Designing a nanobody against a Pseudonocardia Mce-associated membrane protein

The target was an Mce-associated membrane protein from Pseudonocardia, possibly a single domain of it: MYADFFRVSQDANAAPTARDWTAELRQLARGQALDAAVLDVQNYASLSARVDGRLGQAPAVDPAVPATNDKVSVLDCLDATGVRVLTADGRQLGDQANQSPRYRYRAEVVRDGDRWWVERAIPAPEEPC

The starting nanobody was: DVQLVESGGGLVNPGGSLRLSCAASGRTISDHVMGWFRQAPGKEREFVVAIFWSGSTSDAVSLEGRFTISRDNAKNTVYLQINSLRPEDTAVYYCASQDKSSILGITQLFANAYWGQGTLVTVSS

Predicted complex (target, then binder):
């Protein structure tokens, strides 16, 4: 569930207007994670922009947070090296000169009935890894 | 330095309306994604609504469209219109401004956002 959510979120940000990404994300996430992913896609669409490149990942179950039958915490290390935000005409937006290219990312995956959902997805750009 | 100052909170009756204001200094709001969040007692801060650079808006999927964001670029101020107020809308409401370093989309829009002190909205029973 976490990997699918992250993949679909990246696909959405790479081509924000290609499909109804909200509908696909609603099948994988809810709560804060859904709202944040939808906001990102809508932001890029509103700027006529897209994310170029793919984030590297190193996800693991967070050893500091005990898993339960209905909750698993994920600790990831994202690698944004070479990832850019581009407008339709190829101009780069933003400036990452002073931002660490690798940083922690935490997610919370919860079970409700027979389904698992990504409920929370929180980047920690101040925590390099 | 960026400062965001919310105002307009108070005690209101159910079914009423309120308009909250967020006056910004140290940045130009039309160049940033601005948003409103709220935190009810005993709950985590949750997203309410945002306005993008273009002027288009997005609201939280669960909140039924009762919350409307707008801005006045000349006054450098963002507004939140809350309609059909319910007791469960009781919360501290926070204005947020994106940190442009998070526009990469890989670091969610409001990660490391600048926040105001909040304004309390109480809806009586």
């Amino acid at each position: 569930m976490y990997a699918d959510f992250f993949r679909v979120s990246q696909d959405a940000n790479a081509a924000p207007t290609a499909r109804d990404w909200t509908a696909e994300l609603r099948q994988l996430a809810r709560g804060q994670a859904l709202d944040a992913a939808v906001l990102d896609v809508q932001n890029y669409a509103s700027l006529s922009a897209r994310v170029d490149g793919r984030l590297g990942q190193a996800p693991a179950v967070d050893p500091a947070v005990p898993a339960t039958n209905d909750k698993v915490s994920v600790l990831d290390c994202l690698d944004a090296t070479g990832v850019r935000v581009l407008t339709a005409d190829g101009r780069q937006l933003g400036d990452q000169a002073n931002q660490s290219p690798r940083y922690r990312y935490r997610a919370e995956v919860v079970r409700d009935g027979d389904r698992w959902w990504v409920e929370r997805a929180i980047p920690a750009p101040e925590e390099p890894c | 330095d960026v400062q965001l100052v919310e105002s307009g909170g108070g005690l209101v009756n159910p079914g009423g309306s309120l308009r909250l204001s967020c006056a910004a200094s140290g940045r130009t709001i039309s160049d940033h994604v601005m948003g409103w969040f709220r935190q009810a007692p005993g709950k985590e801060r949750e997203f309410v609504v945002a306005i993008f650079w273009s002027g288009s808006t997005s609201d939280a999927v669960s909140l039924e469209g009762r919350f409307t964001i707008s801005r006045d670029n000349a006054k450098n101020t963002v507004y939140l219109q809350i309609n059909s107020l319910r007791p469960e809308d009781t919360a501290v409401y926070y204005c947020a401004s994106q940190d442009k370093s998070s526009i990469l989309g890989i670091t969610q829009l409001f990660a490391n956002a600048y926040w105001g002190q909040g304004t309390l909205v109480t809806v009586s029973s």

All structures and binding effects described here were computed, not measured.

Round 1. Relative to the starting design, L104F+Q108N was predicted to strongly disfavor complex formation. In the binder's CDR3 loop, Leu104 had rested against target Gln96, while Gln108 had hydrogen-bonded to target Gln32 and the Ala121 backbone. The shorter asparagine may have fallen short of those partners, but the variant could not be placed reliably enough to tell.

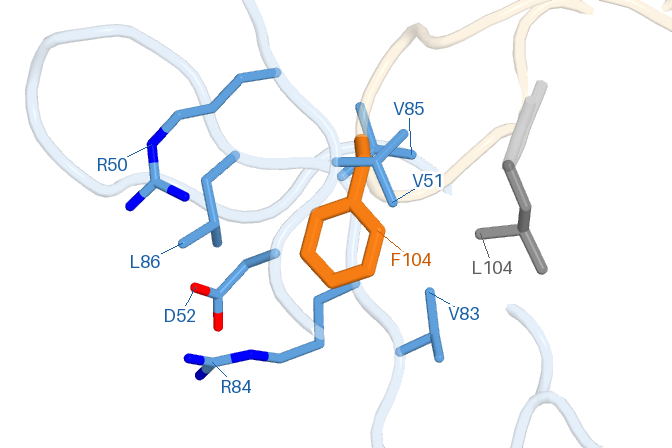
L104F laid onto the earlier pose, with the old side chain gray, the new one orange and target residues, including Val83 and Val85, blue. Here and below, any dashes link polar atoms that lie close in one sampled model; only those that persist from model to model count as bonds in the text.

Round 2. The predicted affinity of the I103F+L109A variant came out far behind the current lead, still the starting design. Binder Ile103 had only grazed the target, but Leu109 had lain against target Leu39 and Asn43, its backbone bonded to Asp40. No dependable complex emerged; alanine plausibly offered too little hydrophobic surface.

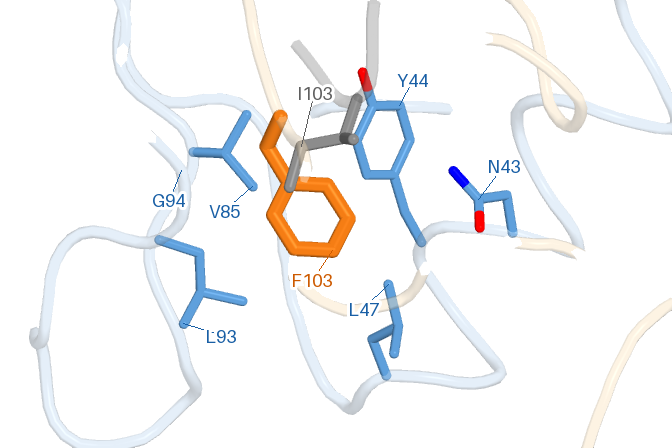
I103F, shown with target Tyr44, Val85 and Gly94.

Round 3. According to the structural model, V33E+F52S+I103Y+G105Q greatly decreased binding. Binder Phe52, in CDR2, had covered Leu39, Gln42, Asn43 and Ser46 along a target helix, and the binder's Gly105 backbone had bonded to target Tyr44. Losing the broad ring or crowding the glycine site could each have hurt, but the binder's position was left uncertain.

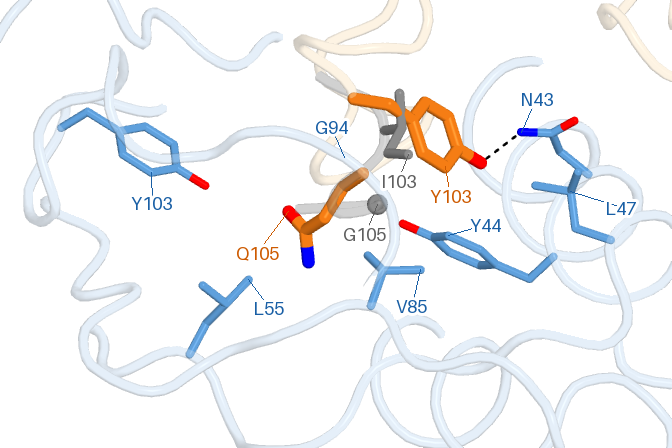
I103Y+G105Q, shown with target Tyr44, Leu55 and Tyr103.

Round 4. The CDR3 mutations I106L+Q108L weakened predicted binding. Binder Ile106 had contacted target Leu55, Ala80 and Tyr103; leucine kept Leu55 and reached Phe6, Ser9 and Gln10, but lost the backbone bond to Tyr103. Binder Leu108, lacking glutamine's hydrogen-bonding amide, found no lasting partner, and neighboring Leu109 lost its bond to target Asp40.

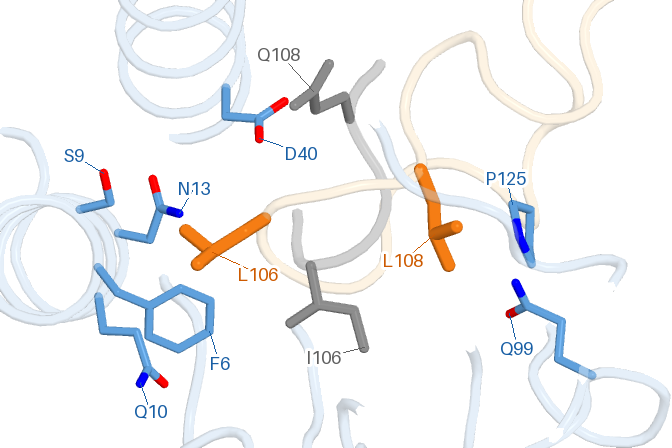
I106L+Q108L, shown with target Phe6, Ser9, Gln10 and Asp40.

Round 5. For the binder carrying F52H+I106W+Q108R+A111Y, modelled association was heavily disfavored relative to the current lead. Binder position 52, facing the target helix, became more polar, while three CDR3 side chains grew, including Ala111 beside target Pro123. Crowding was a possible cause, though no credible complex was available to confirm it.

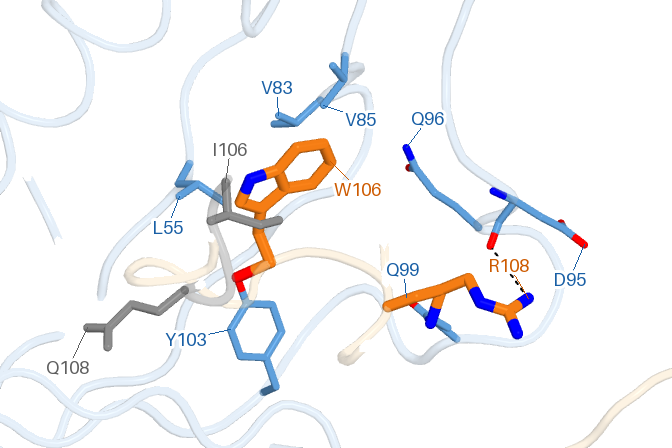
I106W+Q108R, shown with target Leu55, Gln96 and Tyr103.

Round 6. Relative to the current lead, S58A+T107I seemed in the model to sharply disfavor complex formation. Binder Ser58 had hydrogen-bonded to target Gln42, and binder Thr107 had leaned on target Pro123 and Pro125. Both mutations removed a hydroxyl, but with the binding geometry unresolved, neither could be singled out.

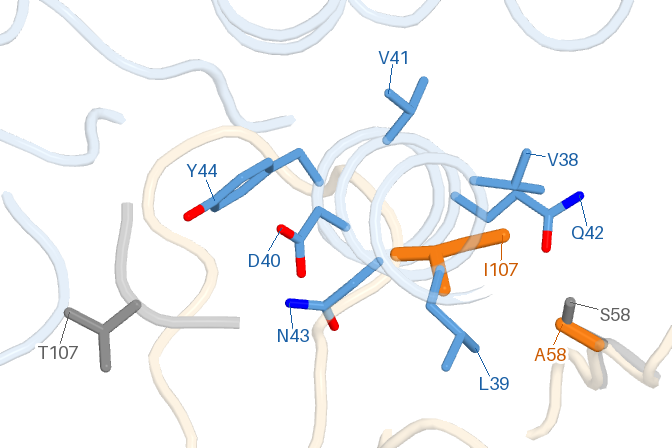
S58A+T107I laid onto the earlier pose, with target Asp40 and Gln42.

Round 7. The computed affinity of the I103W+T107V variant, set against the current lead, came out far behind. Tryptophan added bulk where binder Ile103 had skimmed target Tyr44, Val85 and Gly94, and valine kept threonine's shape without its polarity. Either might explain why no convincing arrangement was found.

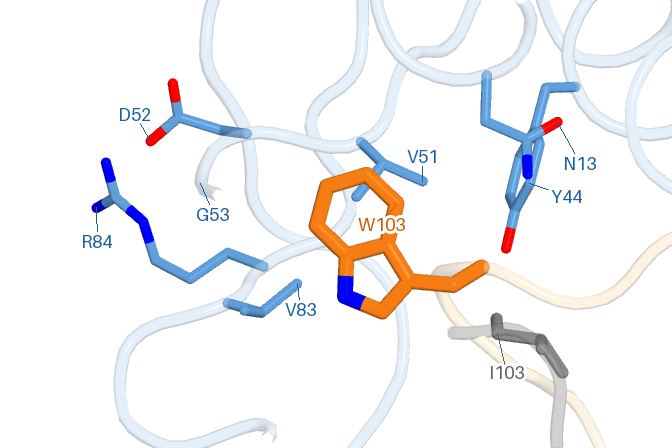
I103W laid onto the earlier pose, with target Tyr44, Val51 and Val83.

Round 8. According to the structural model, T107L+Q108R decreased binding. Binder Leu107 merely brushed target Asp40 and Pro123. Binder Arg108 still met target Pro123 but lacked glutamine's bonds to Gln32 and Ala121. A new contact between binder Lys100 and target Leu47 apparently did not compensate.

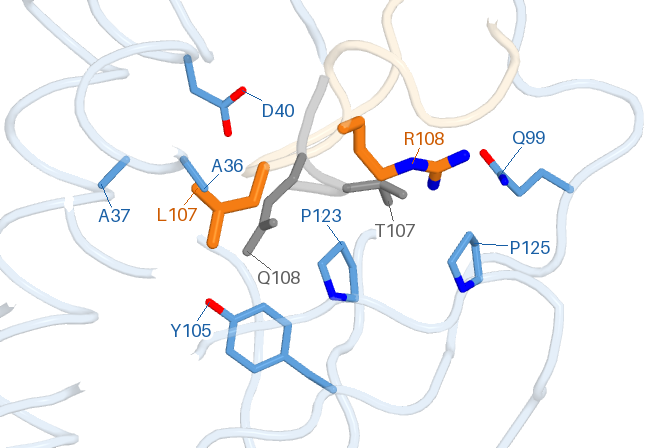
T107L+Q108R, shown with target Asp40, Pro123 and Pro125.

Round 9. Spanning all three CDRs, I29V+S54D+L104V+I106P strengthened predicted binding, and this variant became the current lead. The binder shifted, setting Pro106 against target Phe6 and Ser9, with a backbone bond to target Tyr105 instead of Tyr103. Binder Val104 met target Val83, binder Asp54 pressed closer to target Ser46, and binder Ile103 gained target Gln99, Pro123 and Pro125; binder Val29 made no lasting contact. Bonds to target Tyr44 and Gln32 were lost, as was binder Thr107's contact with target Pro123. Proline's rigidity may have favored the new arrangement, but its effect was not isolated.

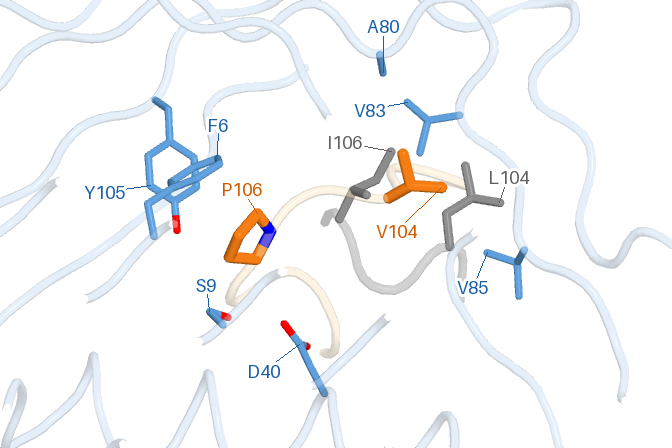
L104V+I106P, with the old binder laid onto the new pose beside target Phe6, Ser9, Val83 and Tyr105.

Round 10. For the binder carrying F52Y+P106A, predicted association was strongly disfavored relative to the current lead. Binder Tyr52 added a hydrogen bond to the target Leu39 backbone, but binder Ala106 left target Phe6, Ser9 and Tyr105 for Leu55. The binder moved again and its Ile103 lost the recently gained contacts, suggesting that proline had helped to position the loop.

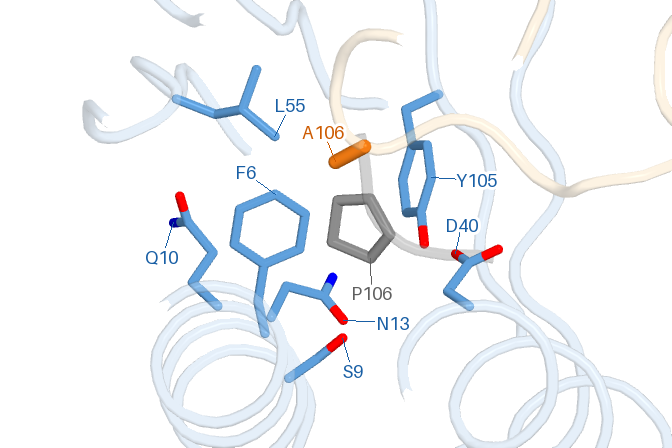
P106A, shown with target Phe6, Ser9, Leu55 and Tyr105.

Round 11. Relative to the current lead, V33A+S101L was predicted to favor complex formation, and both mutations were kept. Binder position 33 stayed in faint contact with target Asn43. Binder Ser101 had hardly reached target Gln99, whereas leucine there hydrogen-bonded to target Gln96. Since this was a backbone bond, any benefit from leucine probably came through loop shape.

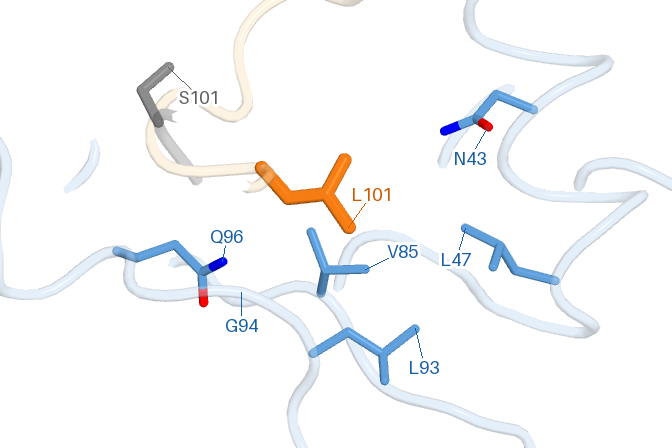
S101L, with the old binder laid onto the new pose beside target Leu47, Gly94 and Gln96.

Round 12. The predicted affinity of the P106M+T107Y variant came out behind the new lead. By now binder Thr107 was nestled among target Phe5, Ala36, Ala37 and Ala121, with hydrogen bonds to Asp40, Tyr105 and the Ala121 backbone. Tyrosine, presumably too large for that site, reached only target Pro125. Binder Met106 touched more of the target than proline had, but lost the backbone bond to target Tyr105.

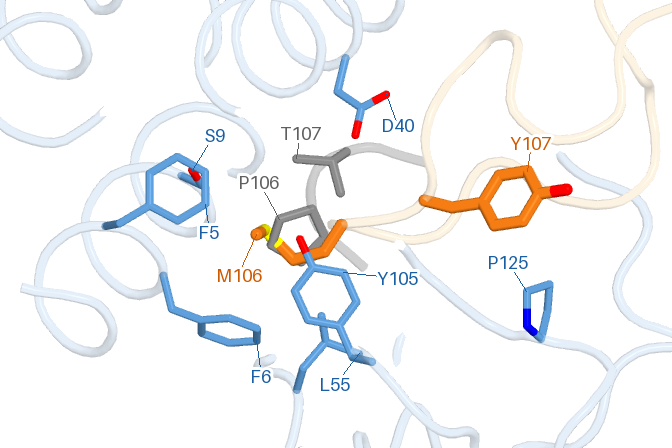
P106M+T107Y, shown with target Phe5, Phe6, Tyr105 and Pro125.

Round 13. According to the structural model, D54E+Q98H+K100Y+F110R greatly decreased binding. Binder Gln98 and Lys100 had made only glancing contacts, whereas Asp54 and Phe110 had rested on target Ser46 and Leu39, respectively. A charged arginine would be a poor partner for that leucine, although no trustworthy structure emerged to test the idea.

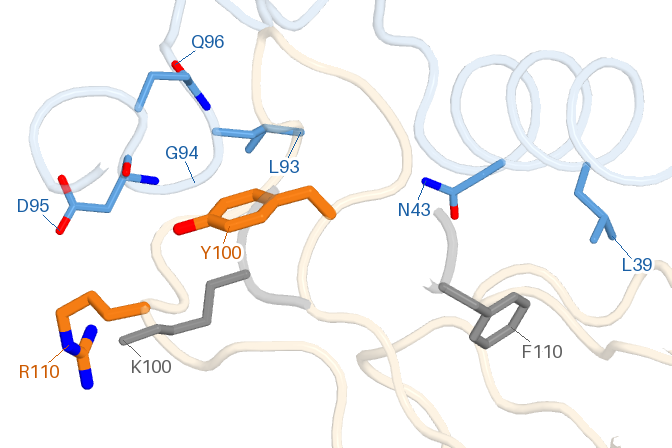
K100Y+F110R laid onto the earlier pose, with target Leu39, Gly94 and Asp95.

Round 14. The CDR2 and CDR3 mutations W53P+L101S+P106I+T107I weakened predicted binding. Binder Trp53 had bonded to target Asn43 and covered Leu47; proline did neither. The reversions at binder positions 101 and 106 came with the loss of backbone bonds to target Gln96 and Tyr105. Binder Ile107, lacking a hydroxyl, lay against target Gln99 and Pro123 with none of threonine's hydrogen bonds.

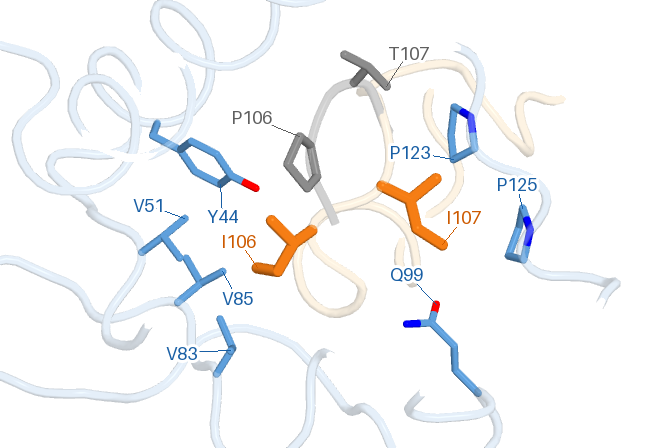
P106I+T107I, with the old binder laid onto the new pose beside target Val83, Gln99 and Pro123.

Round 15. For the binder carrying V104Q+P106D, modelled association was disfavored relative to the current lead. Binder Gln104 traded target Val83 and Gln96 for a hydrogen bond to Gln99, while binder Asp106 left target Phe6, Ser9 and Tyr105 for Tyr103 and Pro123. Binder Ile103 also lost target Tyr103 and Pro125. The polar replacements apparently could not repay the lost hydrophobic packing.

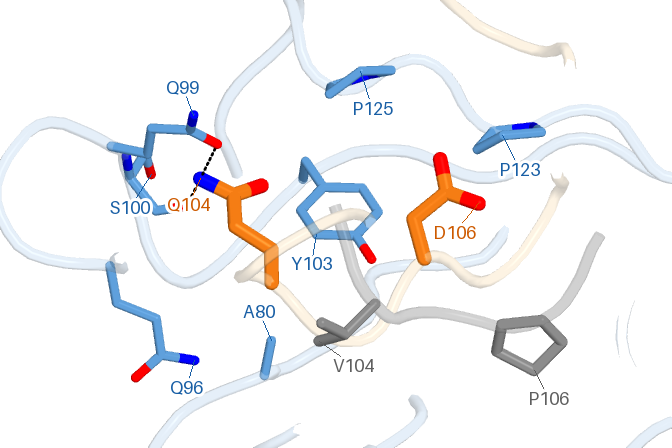
V104Q+P106D, with the old binder laid onto the new pose beside target Gln99, Tyr103 and Pro123.

Round 16. Relative to the current lead, S58I+L101R was predicted to disfavor complex formation. Binder Ile58 lay against target Val38, Leu39 and Gln42 without serine's hydrogen bond to Gln42, although binder Ser56 formed one instead. Binder Arg101 met target Asp95 but lost the backbone bond to Gln96, and binder Ile103 parted from target Gln99. These losses seemingly outweighed the gains.

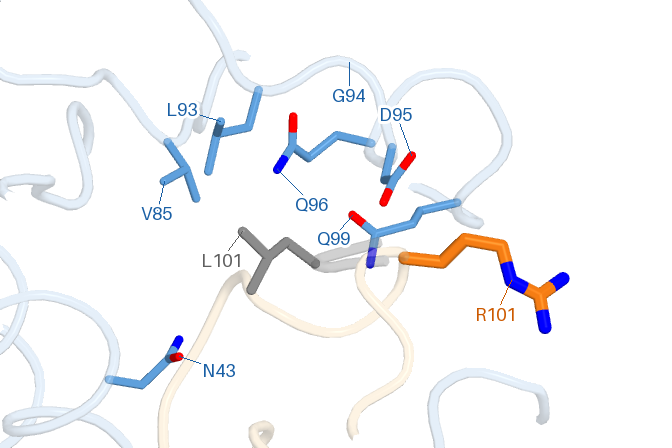
L101R, shown with target Asp95, Gln96 and Gln99.

The best design was that of round 11, carrying I29V+V33A+S54D+S101L+L104V+I106P. It was predicted to bind far better than the start, with moderate confidence in its modelled interface.

Its sequence was: DVQLVESGGGLVNPGGSLRLSCAASGRTVSDHAMGWFRQAPGKEREFVVAIFWDGSTSDAVSLEGRFTISRDNAKNTVYLQINSLRPEDTAVYYCASQDKLSIVGPTQLFANAYWGQGTLVTVSS

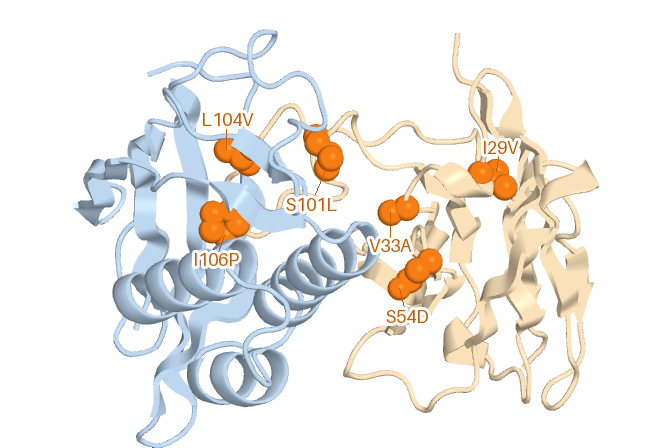
The whole final complex, with the target pale blue, the binder pale orange and side chains that differ from the start as orange spheres.

Because mutations always came in groups, preferences at single positions remained inferences. The predictions favored an interface carried largely by CDR3, with rigid binder Pro106 against target Phe6 and Ser9, small polar binder Thr107 bonding to target Tyr105 and Ala121, and binder Gln108 bonding to target Asp40 and Tyr44. Leading into these, they favored the binder's aliphatic Leu101, Ile103 and Val104, followed by Gly105. Along the target helix from Leu39 to Leu47, they favored the binder's aromatic Phe52 and Trp53, hydrophobic Leu109 and Phe110, and the Ser58 hydroxyl. They disfavored binders with aromatic rings at 103, polar side chains at 104 and 106, bulky or nonpolar ones at 107, or replacements for Pro106 or Gln108, even when these brought new contacts.